The target is a STAS domain-containing protein from Streptomyces: MITMDVQCSGGSVLAKVSGNLDDEAGAALQRALEGVTGFERDLMVDLHGMVSMDADGLLHLLDLHRRAEGLGLRVLAIGWQPQPQRLMAEVAGIPGPGSAVGERYALAGFRRLIEERAQRARDRADFAAGWLPRA

The starting design is a 67-residue minibinder: MSRRERRLIEVGFLVDEAIYAALEAGDERRAVRLFIEFNRAVREDDEAALRRLRREAKAYLRRLRRR

The site centers on the target's β-strands, where Leu14, Met44, Leu76 and Ile78 offer a hydrophobic surface bordered by charged residues, loops and helices. The binder's first helix lies across these strands, and its second reaches Ile78 and the region around target Ala106. All structures and binding outcomes here come from a structure prediction model; nothing has been measured in the lab.

Each mutant is made from, and compared with, the incumbent: the best design so far.

## Mutant 1: F13E

Q: Binder Phe13 rests against the target's Asp42, Met44, Arg74, Val75 and Leu76. What happens with glutamate there?

A: The mutant is predicted to bind far worse, and the model cannot place it with confidence. Glutamate probably brings an unwelcome charge to a largely nonpolar patch, next to the target's already negative Asp42.

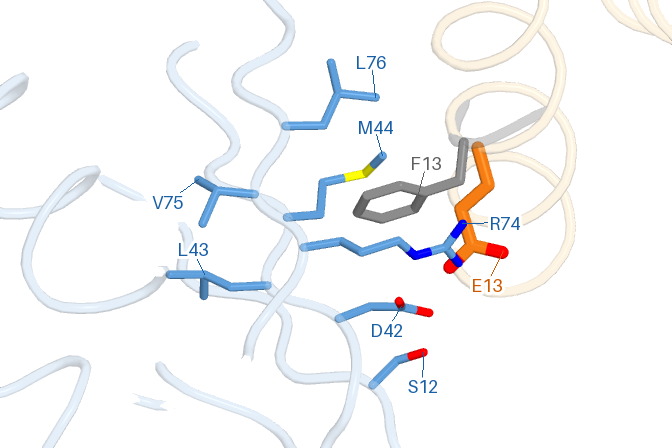
F13E laid onto the earlier pose near target Asp42, Met44 and Leu76, with the old side chain gray, the new one orange and target residues blue. Only one of the repeated predictions is pictured each time, with dashes for its possible hydrogen bonds; the discussion ignores those that don't recur across predictions.

## Mutant 2: D16E

Q: Binder Asp16 lies against target Leu76. What does one more methylene do?

A: D16E underperforms in silico. Glu16 only grazes the target's Arg74, Val75 and Leu76, and the binder shifts, picking up contacts with target Leu14, Glu103 and Arg104. The charge is unchanged, so the extra length is the likely problem.

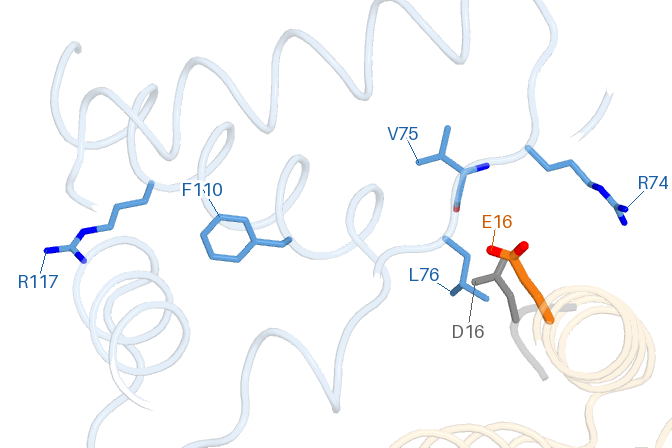
D16E with target Arg74, Val75 and Leu76.

## Mutant 3: I9E

Q: Binder Ile9 sits against target Ser12 and Met44. How does an acid fare in its place?

A: By the model, I9E is much less likely to bind, and no reliable pose emerges. Covering a methionine suits a hydrocarbon side chain, whereas a carboxylate would presumably give up water and get little back.

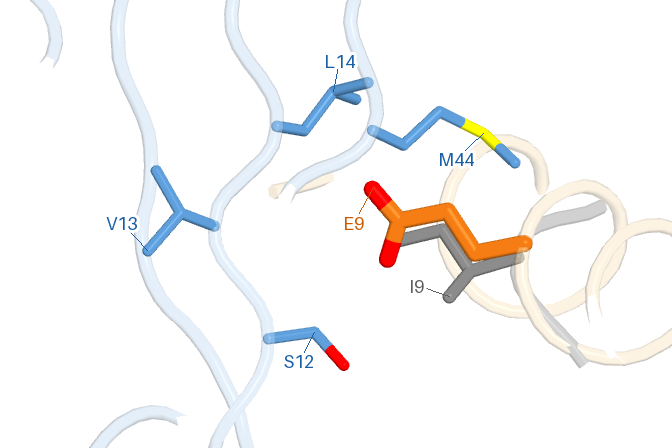
I9E overlaid on the earlier pose, beside target Ser12, Leu14 and Met44.

## Mutant 4: F13Y

Q: Tyrosine keeps the ring that binder Phe13 lays on target Met44 and Leu76, and adds a hydroxyl. Does that matter?

A: F13Y is predicted to diminish binding sharply, leaving the binder's position uncertain. The patch may lack either room or a hydrogen-bond partner for the hydroxyl.

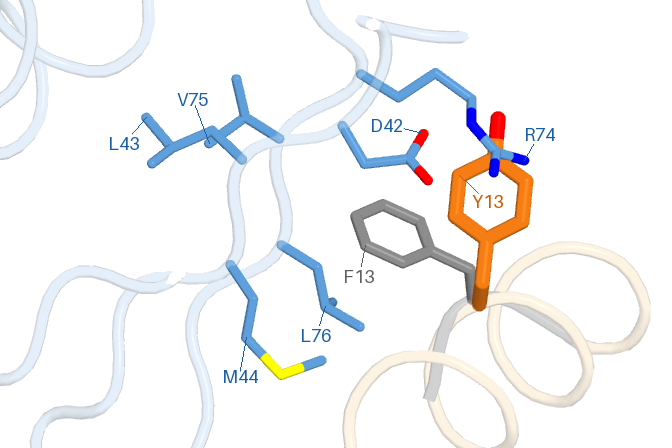
F13Y overlaid on the earlier pose, among target Asp42, Met44, Arg74 and Leu76.

## Mutant 5: F13V

Q: What if binder Phe13 gives way to a small hydrophobe, valine, on that same patch?

A: This mutant underperforms badly in silico, again without a trustworthy pose. Valine is probably too short to span the surface from target Met44 to Arg74.

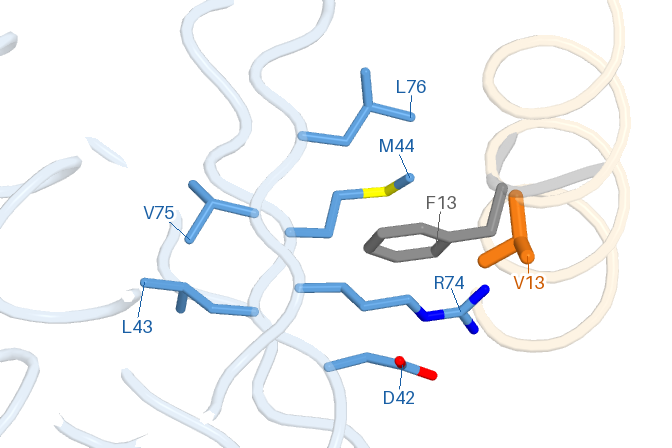
F13V overlaid on the earlier pose, facing target Met44, Arg74 and Leu76.

## Mutant 6: V32D

Q: Val32, on the binder's second helix, has no lasting contact with the target. What does aspartate do there?

A: V32D is predicted to bind better and becomes the incumbent. Asp32 just brushes target Arg104. The pose shifts, bringing binder Met1 onto target Leu14, binder Phe35 onto target Arg104, and binder Asn39 onto target Glu103. Attraction between the acid and the arginine may draw the helix in, though their direct contact is faint.

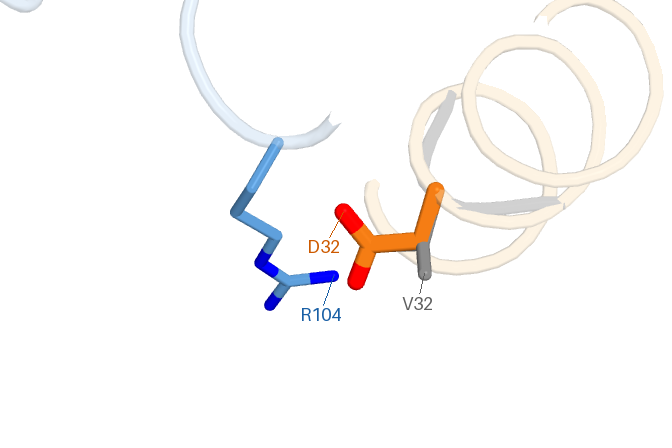
V32D beside target Arg104, with the old binder laid onto the new pose.

## Mutant 7: V42L

Q: Binder Val42 touches target Ile78. How does the larger leucine compare?

A: Predicted binding is about the same, so the incumbent stays. Leu42 keeps target Ile78 and reaches His48, while binder Asn39 loses target Glu103. There seems to be room here, but no clear reward for filling it.

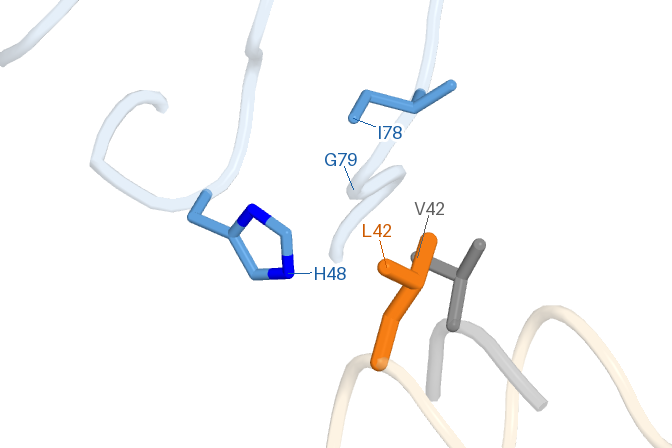
V42L with target His48, Ile78 and Gly79.

## Mutant 8: G12V/F35E

Q: Binder Gly12 hardly reaches target Leu76, while binder Phe35 lies along target Glu103, Arg104 and Tyr105. What comes of valine at the first and glutamate at the second?

A: The pair is much less likely to bind, by the model. Val12 meets the target's Met44, Leu76 and Ile78, but Glu35 keeps only Arg104, and binder Phe38 comes off target Ile78. Valine may wedge the surfaces apart, or the lost ring may be costly; the two effects cannot be separated.

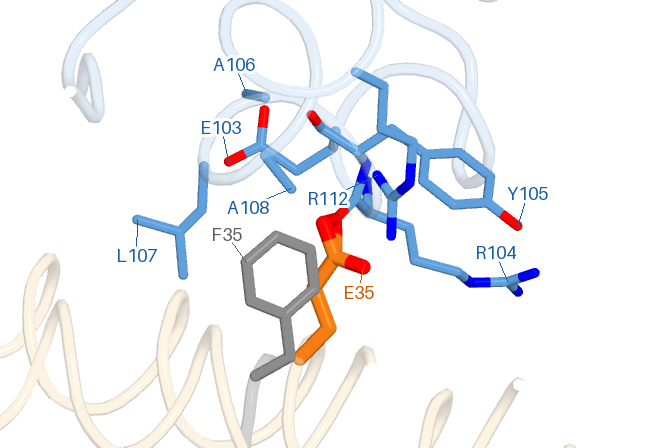
The F35E substitution with target Glu103, Arg104 and Tyr105.

## Mutant 9: F13M

Q: In the incumbent, binder Phe13 covers target residues Asp42 to Met44 and Arg74 to Leu76. What about flexible, hydrophobic methionine?

A: F13M is predicted to bind far worse. Met13 retains much of the patch but loses target Leu43 and Val75, and a new contact between binder Asp32 and target Arg104 does not compensate. A slender chain apparently cannot fill the space as a flat, rigid ring does.

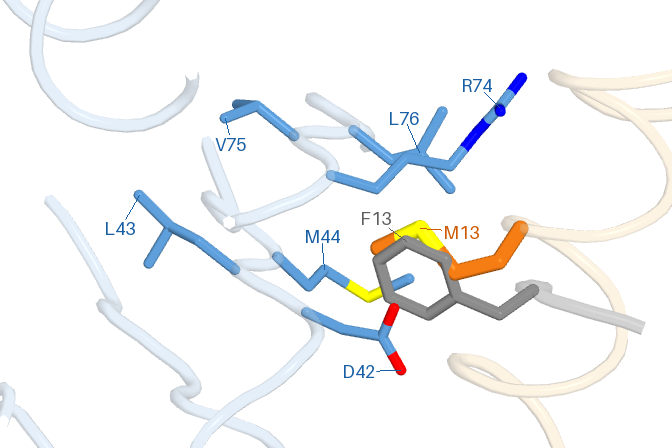
F13M among target Leu43, Met44, Val75 and Leu76.

## Mutant 10: F38V

Q: Binder Phe38 leans on target Ile78. What follows from shrinking it to valine?

A: F38V outperforms the incumbent in silico and takes its place, keeping V32D. Val38 still touches target Ile78. Binder Glu5 gains a hydrogen bond to target Gln7, binder Asp32 settles against target Arg104, and binder Phe35 moves from that arginine to Leu107. Binder Leu8 and Asn39 lose target Ile78 and Glu103, respectively. Less bulk may let the helices seat more comfortably.

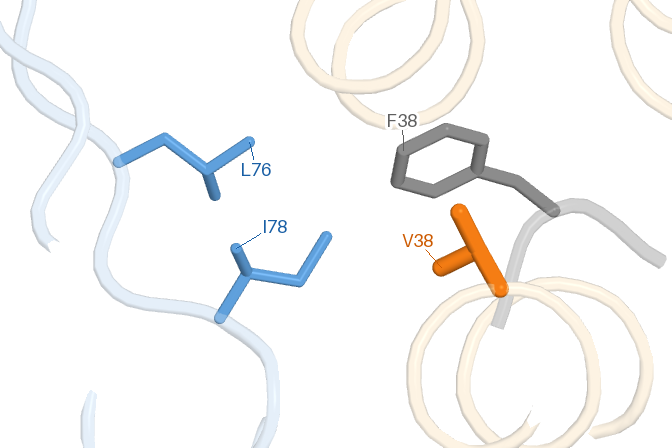
F38V with target Leu76 and Ile78.

## Mutant 11: E5L/R43K

Q: Binder Glu5 hydrogen-bonds to target Gln7, touches Leu14 and forms a salt bridge with Lys16. Binder Arg43 hydrogen-bonds to the backbone of target Trp80 and touches Gln81. How do leucine and lysine do in their places?

A: Together they are predicted to diminish binding greatly. Leu5 rests on target Gln7, Ser9 and Leu14, and Lys43 on His48, without the old polar bonds. The pose shifts, and binder Met1 leaves target Gln7, Cys8 and Ser9 as binder Asn39 gains a backbone hydrogen bond to target His48. Losing polar anchors on both helices is a plausible cause, though neither substitution is tested alone.

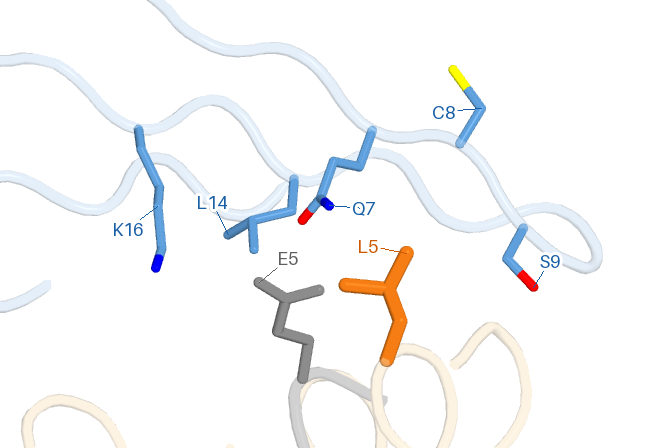
The E5L substitution with target Gln7, Ser9, Leu14 and Lys16.

## Mutant 12: E5K/F13M

Q: Binder Glu5 pairs with target Lys16, and binder Phe13 covers the patch around target Met44. What if they become lysine and methionine?

A: The mutant falls far short of the incumbent in silico, with no dependable pose. Lys5 could repel target Lys16, but F13M was already very damaging alone, so the charge reversal's share is unknown.

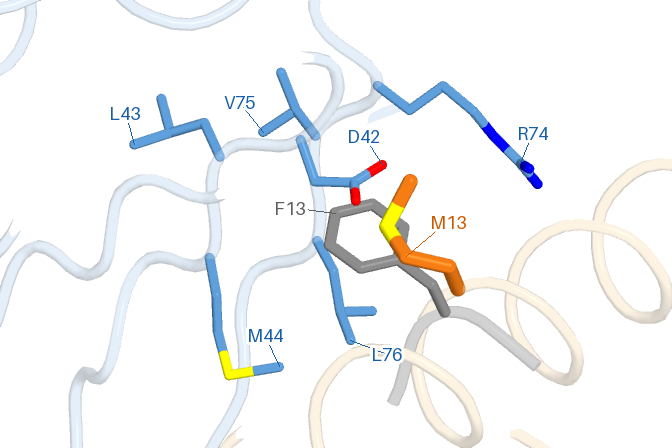
The F13M substitution with target Asp42, Met44, Arg74 and Leu76.

## Mutant 13: L23I

Q: Binder Leu23 makes no consistent contact with the target. Does its isomer, isoleucine, change anything?

A: By the model, L23I is about as likely to bind as the incumbent, and it is not kept. Ile23 also stays clear of the target, which probably explains the indifference.

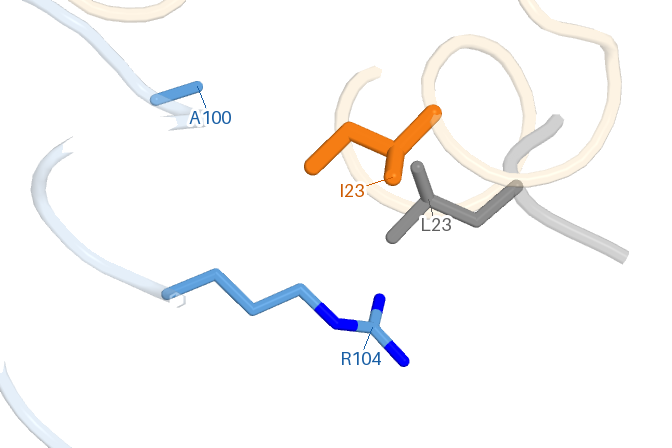
L23I with target Ala100 and Arg104.

## Mutant 14: E5Q/F13L

Q: Glutamine replaces binder Glu5, the partner of target Gln7 and Lys16, and leucine replaces binder Phe13 over target Met44 and Leu76. How does the combination fare?

A: It is predicted to bind much worse, and the model settles on no convincing arrangement. Glutamine cannot form the salt bridge, and leucine covers less surface than phenylalanine. Either or both could be responsible.

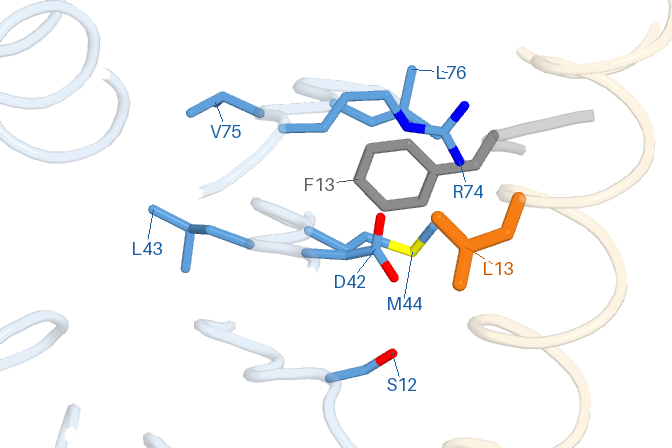
The F13L substitution with target Met44, Arg74, Val75 and Leu76.

## Mutant 15: F13I

Q: What does isoleucine alone do in place of binder Phe13, on the target strands carrying Met44 and Leu76?

A: F13I is far less likely to bind, by the model, and its placement is unresolved. As with valine and methionine, being hydrophobic seems insufficient without the ring's size and shape.

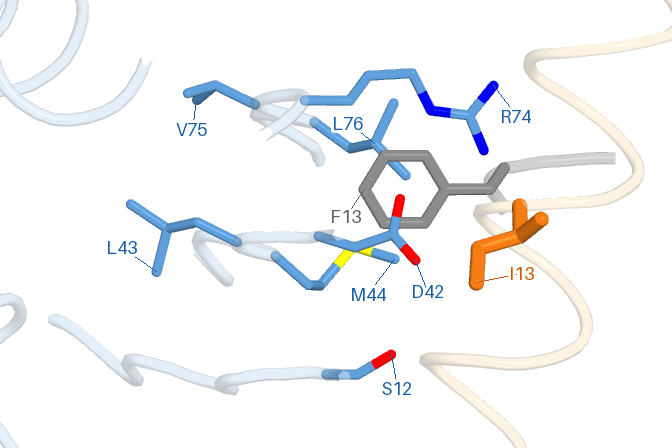
F13I with target Asp42, Met44, Arg74 and Leu76.

## Mutant 16: D32Q

Q: Binder Asp32 now sits against target Arg104. What happens with longer, neutral glutamine?

A: D32Q is predicted to diminish binding severely. Gln32 finds no stable partner, and the pose shifts, separating binder Met1 from target Cys8 and binder Phe35 from target Leu107. Since neither valine nor glutamine holds the arginine, aspartate's negative charge is the likely advantage.

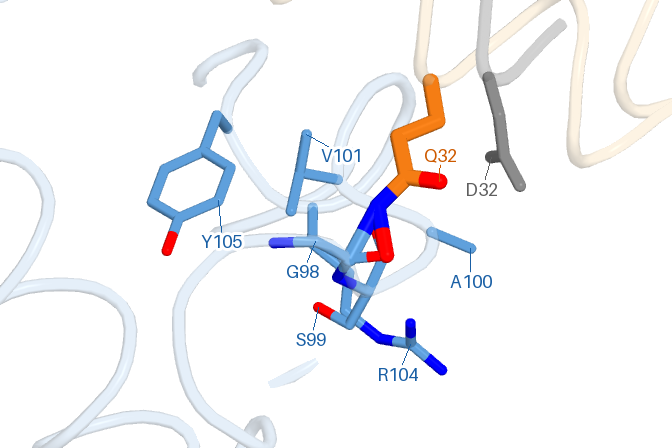
D32Q with target Ala100, Val101 and Arg104.

## Mutant 17: N39Y

Q: Binder Asn39 hydrogen-bonds to the backbone of target Gly79 and Trp80. How does tyrosine compare?

A: N39Y underperforms by a wide margin in silico, and the model has no confidence in its pose. A compact amide suits a loop's exposed backbone; a bulky ring probably crowds it and cannot reproduce those bonds.

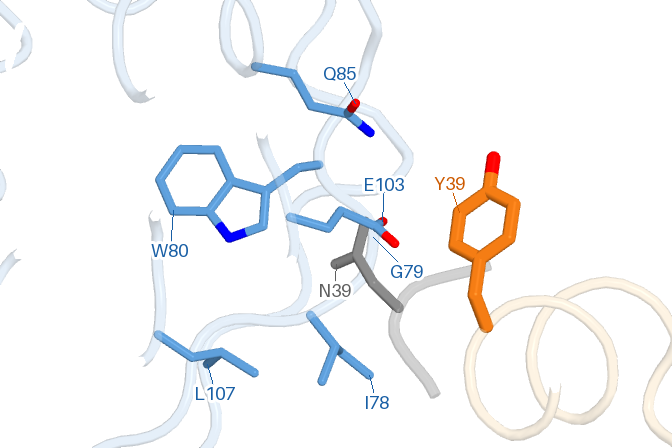
N39Y with target Ile78, Gly79 and Trp80.

## Mutant 18: F13D/Y20I

Q: Binder Phe13 occupies the patch around target Met44, and binder Tyr20 lies against target Arg111 and hydrogen-bonds to it. What do aspartate and isoleucine do in their places?

A: Predicted binding is far worse. The binder adopts a different pose, with Asp13 forming a salt bridge to target Arg124 and Ile20 resting on target Ala118, Ala121 and Arg122. This likely reflects losing hold of the original site. Given the other results at binder position 13, F13D could suffice, leaving Y20I's role open.

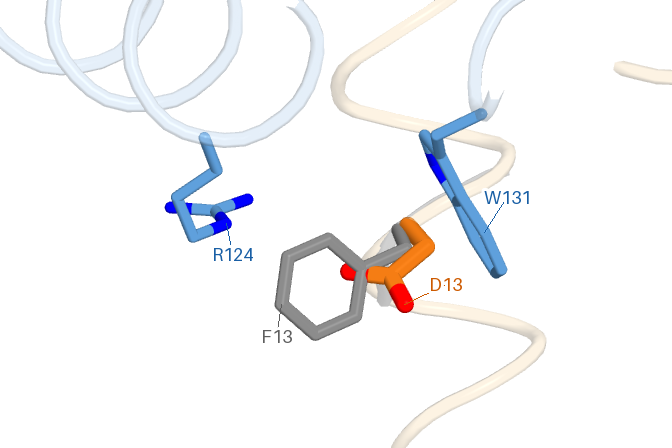
The F13D substitution near target Arg124 and Trp131, with the old binder laid onto the new pose.

## Mutant 19: I9V/F35Y

Q: Binder Ile9 touches target Ser12 and Met44, and binder Phe35 touches target Leu107. What results from valine at the first and tyrosine at the second?

A: I9V/F35Y is predicted to boost binding and becomes the incumbent. Val9 keeps target Met44 and trades Ser12 for Leu14, while Tyr35 stays on Leu107. Binder Asn39 gains target Ile78, though binder Arg43 loses its hydrogen bond to the target's Trp80 backbone. Both substitutions preserve nonpolar contact and may refine the fit, but neither can be credited individually.

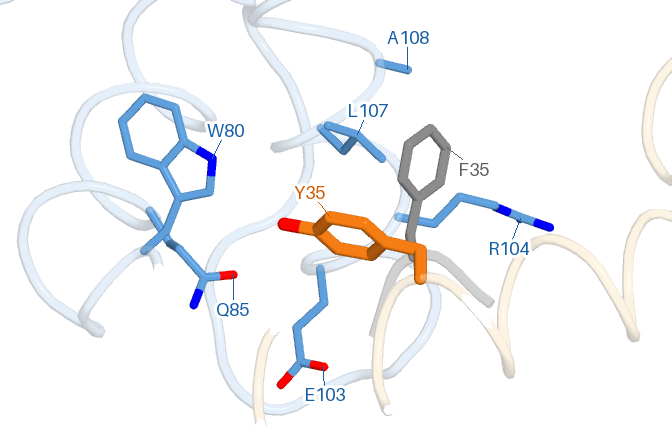
The F35Y substitution with target Glu103, Arg104 and Leu107.

## What the target wants

The best design overall carries I9V/V32D/F35Y/F38V: MSRRERRLVEVGFLVDEAIYAALEAGDERRADRLYIEVNRAVREDDEAALRRLRREAKAYLRRLRRR

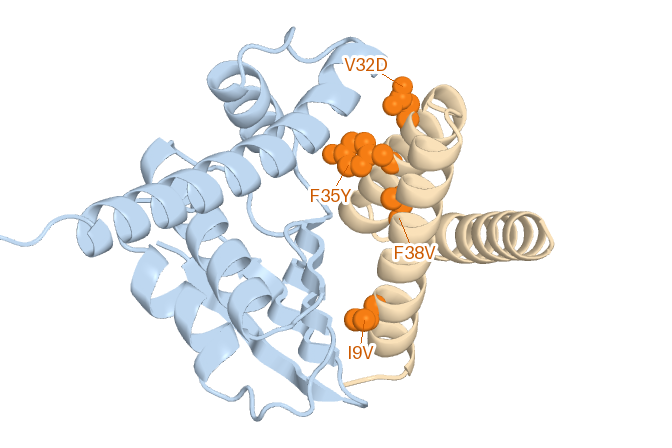
The final complex, with the target pale blue, the binder pale orange and side chains that differ from the start as orange spheres.

This design is predicted to bind far better than the start, and its modelled interface is confident.

On the binder's first helix, the predictions favor phenylalanine at position 13 above all, covering the target's Met44, Leu76 and their neighbors. Even tyrosine and methionine fare poorly. Position 9 suits a branched hydrophobe against target Met44, and position 16 prefers aspartate to glutamate. In the final model, binder Asp16 and Tyr20 both engage target Arg111, while binder Met1 and Glu5 hold target Gln7, with Glu5 also pairing with Lys16. Keeping Glu5 and Tyr20 looks prudent, although they were only changed alongside other residues.

On the second helix, the predictions favor aspartate at 32, which ends in a salt bridge with target Arg104, and an aromatic ring at 35 against target Leu107. They prefer valine to phenylalanine at 38, and asparagine at 39 for bonding to the target's Gly79 and Trp80 backbone. Binder positions 23 and 42 tolerate the conservative swaps tried.

The predictions argue against acids on the target's hydrophobic strand surface, a bulky ring at binder position 39, a neutral residue at 32, and every tested replacement for binder Phe13.